Nanobody substitutions against a Planctomycetales coiled-coil protein

A lone histidine marks our site, sitting beside a patch of leucine and alanine on an otherwise largely charged helical surface. The target is a coiled coil domain-containing protein from Planctomycetales, possibly just one domain of it, and the binder is a nanobody. Every structure and binding effect here comes from computation rather than experiment.

Target sequence: MSDSNQPEQKKDMLAQLISSLKQERDEIALKIHLGKEDLKDEWEKLEARWNQLNDDYEPAKKAAAETADDVWQALKLVGDELKSGFQKIRKSL

Starting nanobody: QVQLVESGGGLVQAGGSLRLSCAASGFTYDPYFMAWYRQAPGKEREWVAAITMSSGYTKYADSVKGRFTISRDNAKNTVYLQMNSLKPEDTAVYYCYVNSSGSYWGQGTQVTVSA

Computed backbone of the complex, before any changes:
């Protein structure tokens, strides 16, 4: 059992969430492109928030040993909000 | 900077097969999905098939379902369109399309299906 197991577990959960959101982003983008242009404005807002999450996540991942636990929790919260937003827009597809 | 290179077009008899390839390079950001479109003379460009890059989810236009298969090789950033049971109405210029927060188009490859 490693001394950093709980921070590692939080990082693993966030990485899985990021991967899942990326897959969902791709599928939503395709569906909007093929026929749901009236959802394009709402999608662009979610896409911009995804880009901000990814822009914040990559430096934290690179400097993981120096990144405070609060930062990982904040990133996870944004990821969870995006998951909810993606689910909502998917229901309208 | 993004480059899309299509290949595999040509002349084929009705009932025949062709395999198109599209190699993509120069991305700053991972693509969301890749697709094939086609345009016959005097007609609007129409979507044919698409595949998402992260999950491999595929979708097809009704006119090609059961005859065309899209696939991908992530290591090469390449997509393929296997076209079987070709019909004269499949004659068109086929364009590769990439979505990566912007739209990118290839120059096209001609497919001609003779009766």
């Amino acid at each position: 059992m490693s001394d950093s197991n709980q921070p590692e577990q939080k990082k693993d959960m966030l990485a899985q969430l990021i991967s899942s959101l990326k897959q969902e982003r791709d599928e939503i983008a395709l569906k909007i492109h093929l026929g749901k242009e009236d959802l394009k404005d709402e999608w662009e807002k979610l896409e911009a928030r995804w880009n901000q999450l990814n822009d914040d996540y990559e430096p934290a991942k690179k400097a993981a040993a120096e990144t405070a636990d609060d930062v990982w929790q904040a990133l996870k919260l944004v990821g969870d909000e995006l998951k909810s937003g993606f689910q909502k827009i998917r229901k309208s597809l | 900077q993004v480059q899309l290179v299509e290949s595999g077009g040509g002349l084929v008899q009705a009932g025949g097969s062709l395999r198109l390839s599209c190699a993509a390079s120069g991305f700053t950001y991972d693509p969301y999905f890749m697709a094939w479109y086609r345009q016959a003379p005097g007609k609007e460009r129409e979507w044919v098939a698409a595949i998402t890059m992260s999950s491999g989810y595929t979708k097809y236009a009704d006119s090609v379902k059961g005859r065309f298969t899209i696939s991908r090789d992530n290591a090469k950033n390449t997509v393929y369109l296997q076209m079987n049971s070709l019909k004269p109405e499949d004659t068109a210029v086929y364009y590769c399309y990439v979505n990566s927060s912007g739209s990118y188009w290839g120059q096209g490859t001609q497919v001609t299906v003779s009766a």

Numbering runs sequentially along each chain, without an antibody scheme. The histidine is the target's His33, initially met by the nanobody's Phe33, Tyr37 and Tyr97. Substitutions are always in the nanobody, and each mutant is compared with the parent, the best design so far.

1. Is the combination of Asp30→His, Tyr32→Gln and Tyr97→Asn bad news for binding? Yes, predicted binding declines. Position 30 loses its salt bridge to target Lys22. Gln32 keeps the hydrogen bond to target Glu47 but, of the tyrosine's broad packing, retains only target Arg25. Asn97 hardly reaches target His33. Any of these losses could contribute.

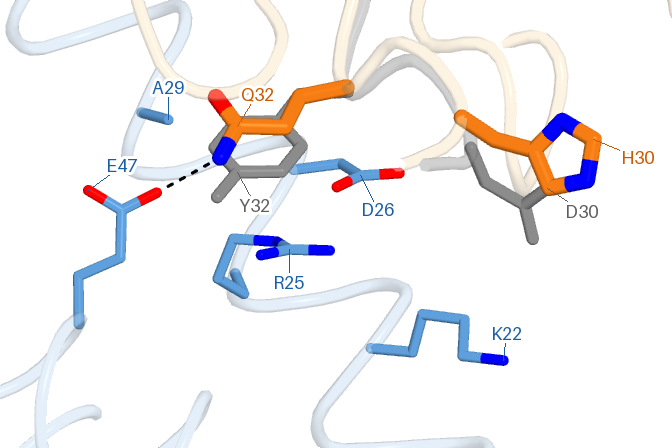
Tyr32→Gln and Asp30→His near target Lys22, Arg25 and Glu47, with old side chains gray, new ones orange and target residues blue. These views use one predicted model apiece and draw its polar contacts as dashes; the text counts only contacts that most of the models share.

2. Do Ser54→Asp and Ser55→Val sacrifice binding strength? Yes, the predicted loss is large, and no reliable complex emerges. In the parent these CDR2 serines hydrogen-bond to target Asp26 and Glu27, respectively. Aspartate would bring negative charge to an acidic patch, and valine has no hydroxyl to offer, so both are plausible culprits.

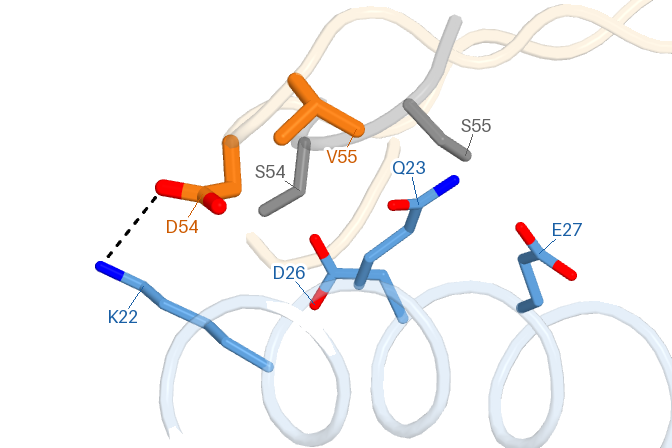
Ser54→Asp and Ser55→Val near target Gln23, Asp26 and Glu27.

3. Would dropping the mutant with Ala50→Asp and Tyr97→Arg mean missing a better binder? No, it is predicted to bind far worse, with no trustworthy placement. Ala50 rests on target Leu30 and Tyr97 on target His33. Charged groups probably suit this less polar stretch badly, though we cannot separate their effects.

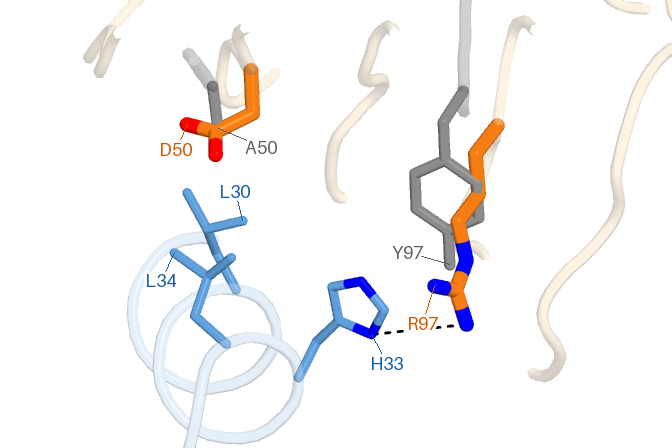
Ala50→Asp and Tyr97→Arg near target Leu30, His33 and Leu34.

4. May I ask whether Tyr32→Asn with Phe33→His is bad news? Yes, very bad in the model, which finds no convincing binding mode. The parent's two CDR1 rings cover the target helix from Arg25 to His33, and Tyr32 also bonds to target Glu47. Smaller, more polar replacements presumably leave that surface poorly covered.

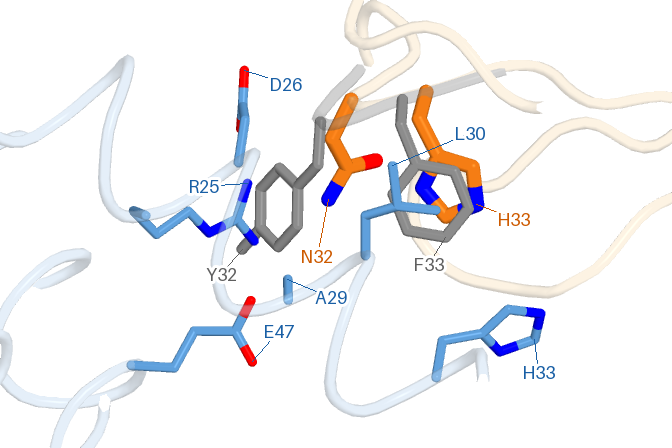
Tyr32→Asn and Phe33→His near target Arg25, Ala29, Leu30 and Glu47.

5. Does Phe33→Tyr alone cost binding strength? Yes, a great deal by prediction, and the docking becomes uncertain. Phe33 lies against target Ala29, Leu30 and His33. Tyrosine adds only a hydroxyl, which suggests that this largely nonpolar spot offers it too little room or no good partner.

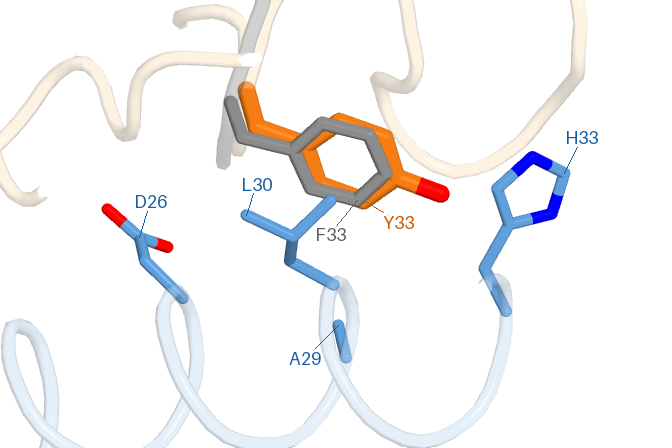
Phe33→Tyr near target Ala29, Leu30 and His33.

6. Suppose we drop Tyr97→Phe: do we miss a better binder? No, it is expected to bind about the same. Either ring at this CDR3 position leans on target His33, so the hydroxyl appears dispensable. We still have the starting design as parent.

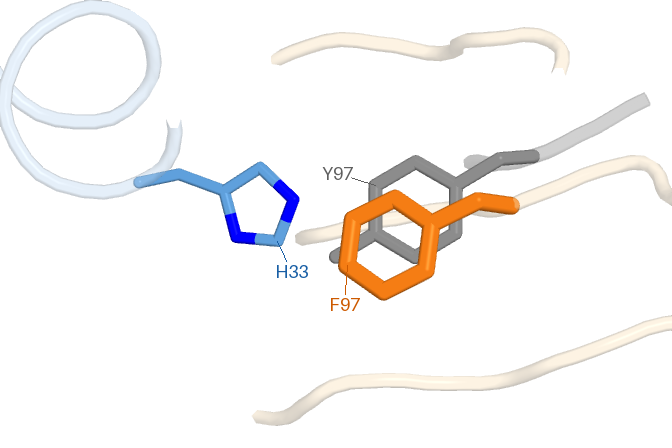
Tyr97→Phe beside target His33.

7. Are Tyr29→Arg and Tyr57→Ile bad news for the nanobody? No, they are very good news: predicted binding improves greatly, and both enter the parent. Tyr29 had no stable contact, whereas Arg29 reaches target Asn51 and forms a salt bridge with target Asp55. Ile57 keeps contact with target Glu27 but leaves target Leu30, which the nanobody's Lys59 now touches. Ser101 gains a hydrogen bond to target Glu47, while Ser55 loses its bond to target Glu27. The new charge pair is an attractive explanation, but neither substitution is tested alone.

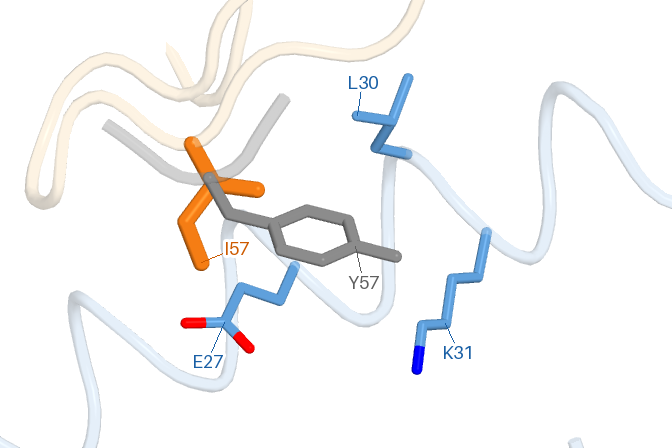
Tyr57→Ile near target Glu27, Leu30 and Lys31.

8. Does Thr52→Ser give up binding strength? Yes, the computed drop is large. Thr52 fits against target Asp26, Glu27 and Leu30, while serine merely grazes Asp26. The nanobody's Ser54 also loses contact with target Lys22. Threonine's extra methyl group seems to fill space that helps seat CDR2.

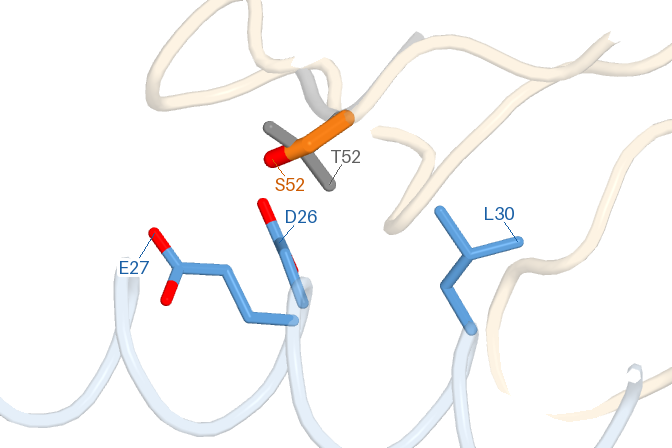
Thr52→Ser near target Asp26, Glu27 and Leu30.

9. If I leave Ser55→Asn off the panel, do I miss a better binder? Yes, it is predicted to bind better, so it joins the parent. Asparagine stays against target Gln23 and restores the hydrogen bond to target Glu27, probably because its amide reaches farther than a serine hydroxyl. Neighboring Ser54 also gains a bond to the backbone of target Lys22.

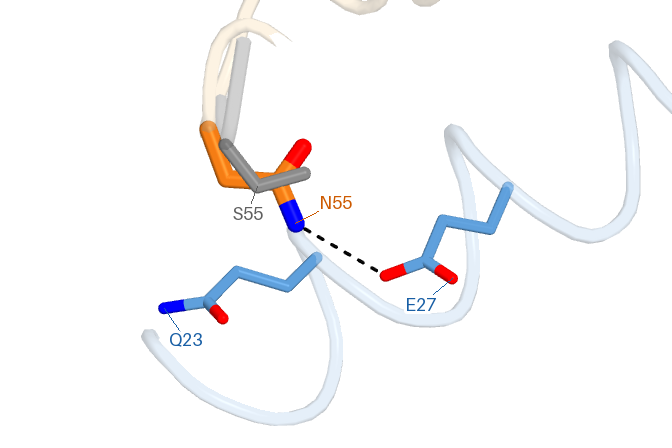
Ser55→Asn near target Gln23 and Glu27.

10. Should we take Pro31→Ile with Met53→Ala as bad news? No, the prediction is neither good nor bad, and the parent stays. Before and after, position 31 only brushes target Arg25 and Asp26, and position 53 only Asp26. The nanobody's Asp30 picks up packing against target Arg25, without evident benefit.

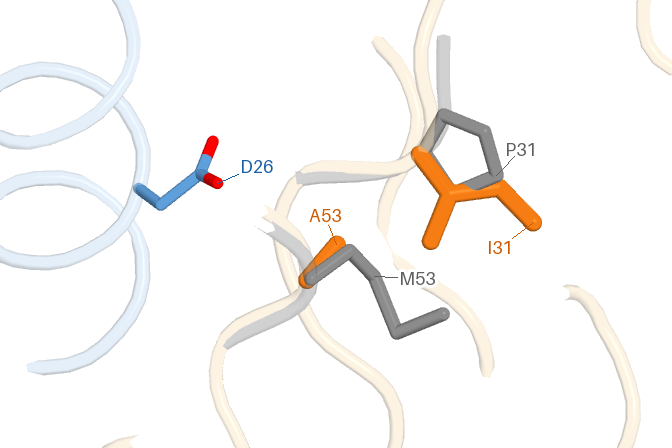
Pro31→Ile and Met53→Ala near target Asp26.

11. Is binding strength sacrificed by Tyr97→Val? No, predicted strength is preserved, though the substitution is not adopted here. Valine loses steady contact with target His33, so the ring at position 97 apparently contributes little.

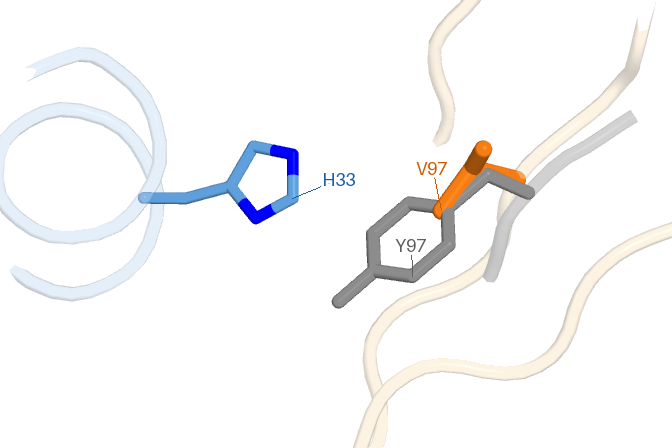
Tyr97→Val beside target His33.

12. Would we overlook a better binder by discarding Thr28→Lys? No, modelled binding is about the same, and the parent is unchanged. Neither side chain makes lasting contact with the target. A positive charge presumably needs a partner within reach, however acidic the site.

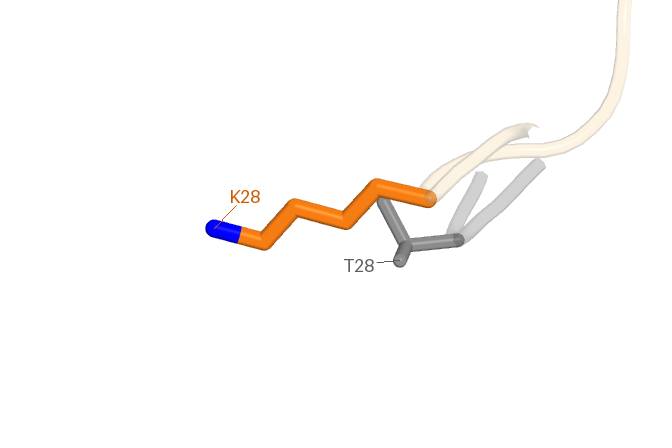
Thr28→Lys, with no target residue close enough to be drawn.

13. Is Ser101→Gln bad news for binding? No, it is predicted to be neutral, and we keep serine. In the current parent, Ser101 hydrogen-bonds to target Asn51. Glutamine preserves that bond and adds packing on target Glu47, while the nanobody's Tyr37 stops packing on target His33. The gain and loss may cancel.

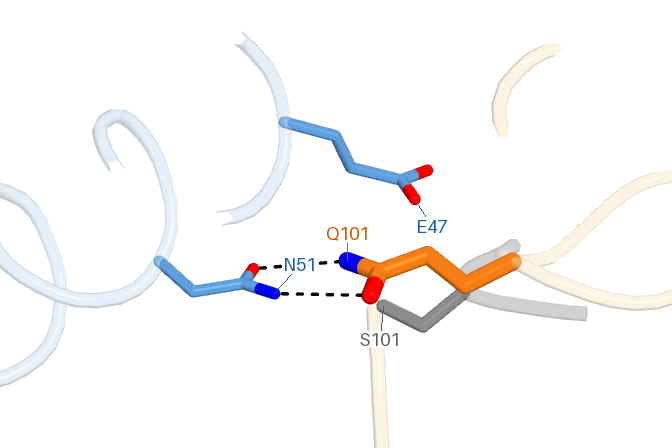
Ser101→Gln near target Glu47 and Asn51.

14. Do Phe33→Tyr and Ser101→Gly weaken binding? Yes, the predicted weakening is severe. Tyr33 still lies on target Ala29, Leu30 and His33, but glycine gives up the bond to target Asn51, and Ser54 loses its hold on target Lys22. Tyr33 is suspect because it did harm alone in an earlier parent, although its contacts here do not show why.

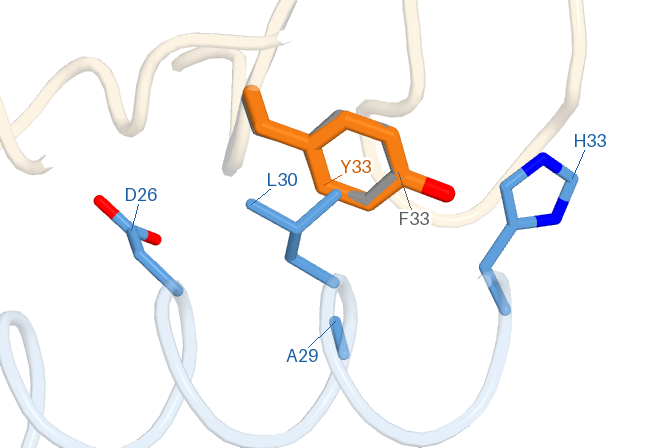
Phe33→Tyr near target Ala29, Leu30 and His33.

15. Would setting aside Thr52→Asn with Ile57→Leu cost us a better binder? No, predicted binding is far worse, and the complex cannot be placed reliably. In the parent, Thr52 touches target Asp26 and Glu27, and Ile57 touches that same glutamate. Both replacements move the side-chain branch away from the backbone, which may spoil a close fit.

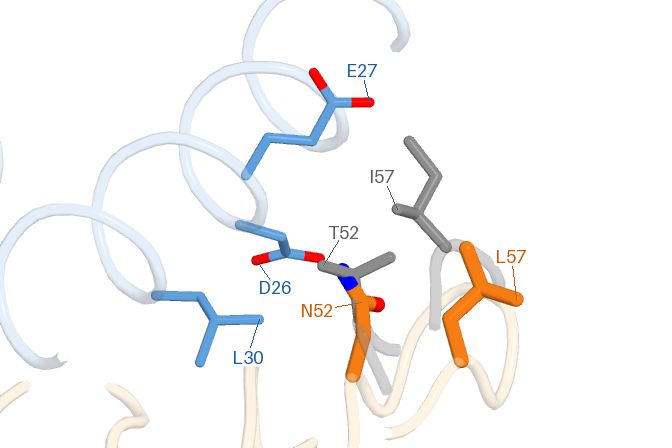
Thr52→Asn and Ile57→Leu near target Asp26, Glu27 and Leu30.

16. Let me ask whether Tyr32→Asn with Thr52→His is bad news. Yes, the model rates it far worse and settles on no credible arrangement. Asparagine is probably too short to replace the tyrosine's packing and its bond to target Glu47, while histidine may crowd target Asp26 and Glu27. Either could suffice.

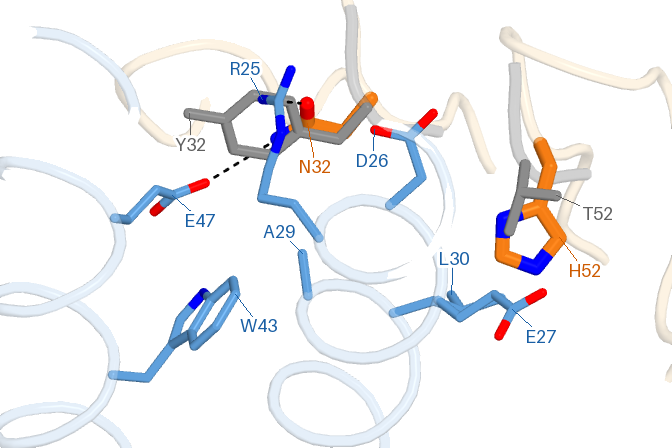
Tyr32→Asn and Thr52→His near target Arg25, Asp26, Glu27 and Glu47.

17. Do Tyr32→Phe and Asn99→Asp sacrifice strength? Yes, predicted strength falls sharply. Phenylalanine keeps the packing on target Arg25, Asp26, Ala29 and Glu47 but cannot hydrogen-bond to the glutamate. Position 99 scarcely touches target Ala29 either way, yet now carries negative charge toward an acidic site. The missing hydroxyl, the added charge or both could be responsible.

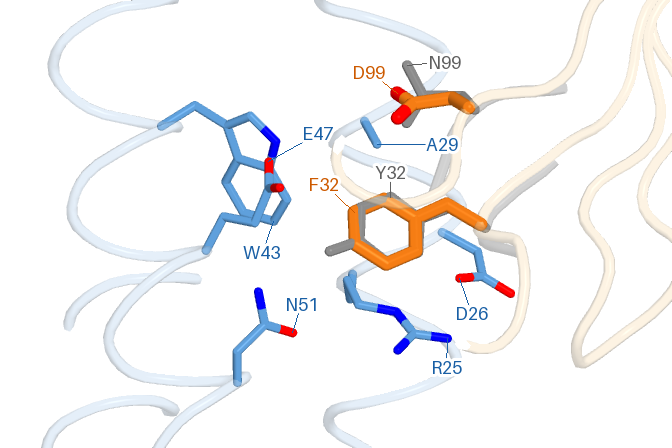
Tyr32→Phe and Asn99→Asp near target Arg25, Ala29 and Glu47.

18. If Asn55→His leaves the panel, does a better binder go with it? No, predicted binding declines. Histidine stays on target Gln23 but trades the hydrogen bond to target Glu27 for one to target Ser19. Met53 gains a backbone bond to target Asp26, while Ser54, Ile57 and Ser101 lose contacts with target Gln23, Glu27 and Asn51, respectively. The bulkier ring seems to shift the fit.

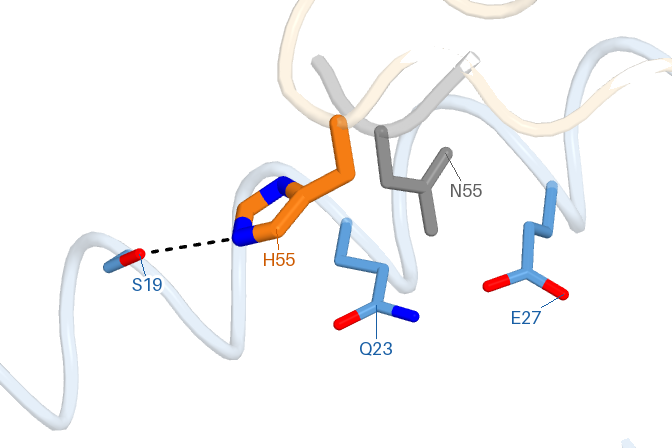
Asn55→His near target Ser19, Gln23 and Glu27.

19. Are Pro31→Ile, Tyr97→Val and Ser101→Thr together bad news? No, they are good news: predicted binding improves, and all three are kept. Ile31 remains marginal, Val97 leaves target His33, and Asp30 gains packing on target Arg25. Thr101 hydrogen-bonds to target Glu47, where serine bonded to target Asn51. The first two substitutions appeared in neutral mutants, which hints at threonine, but the gain may need the combination.

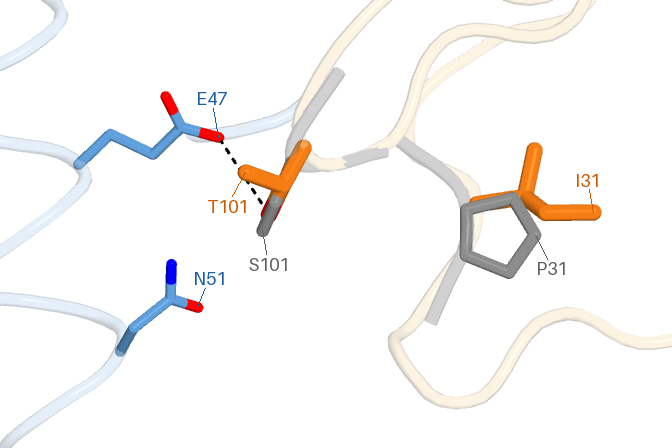
Ser101→Thr and Pro31→Ile, shown with target Glu47 and Asn51.

That mutant is the best overall, carrying Tyr29→Arg, Pro31→Ile, Ser55→Asn, Tyr57→Ile, Tyr97→Val and Ser101→Thr. Its modelled interface is confident, and it is predicted to bind far better than the start.

Final nanobody: QVQLVESGGGLVQAGGSLRLSCAASGFTRDIYFMAWYRQAPGKEREWVAAITMSNGITKYADSVKGRFTISRDNAKNTVYLQMNSLKPEDTAVYYCVVNSTGSYWGQGTQVTVSA

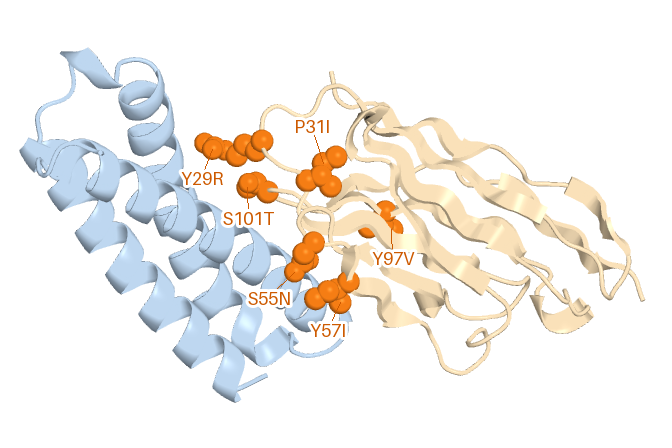
The whole final complex, with the target pale blue, the nanobody pale orange and side chains that differ from the start as orange spheres.

So what does this target want? The predictions favor a closely fitted center: the nanobody's Phe33 on target Ala29, Leu30 and His33, small Ala50 on target Leu30, and branched Thr52 against target Asp26, Glu27 and Leu30. Tyr32 supplies both a broad ring and a hydroxyl for target Glu47, while framework Tyr37 and Trp47 meet target His33 and Leu34.

Around that center, they favor compact hydrogen-bond donors facing the target's acids: Ser54 for Asp26, Asn55 for Glu27 and Thr101 for Glu47. They also favor complementary charges, with Arg29 facing target Asp55 and Asp30 facing target Lys22 and Arg25, although support for Arg29 is shared with Ile57. Positions 28, 31 and 53 look tolerant, and position 97 accepts phenylalanine or valine.

The predictions argue most directly against a hydroxyl on Phe33, trimming Thr52 to serine, and histidine at 55. From combined substitutions only, they also caution against replacing Tyr32 or introducing aspartate at 50, 54 or 99.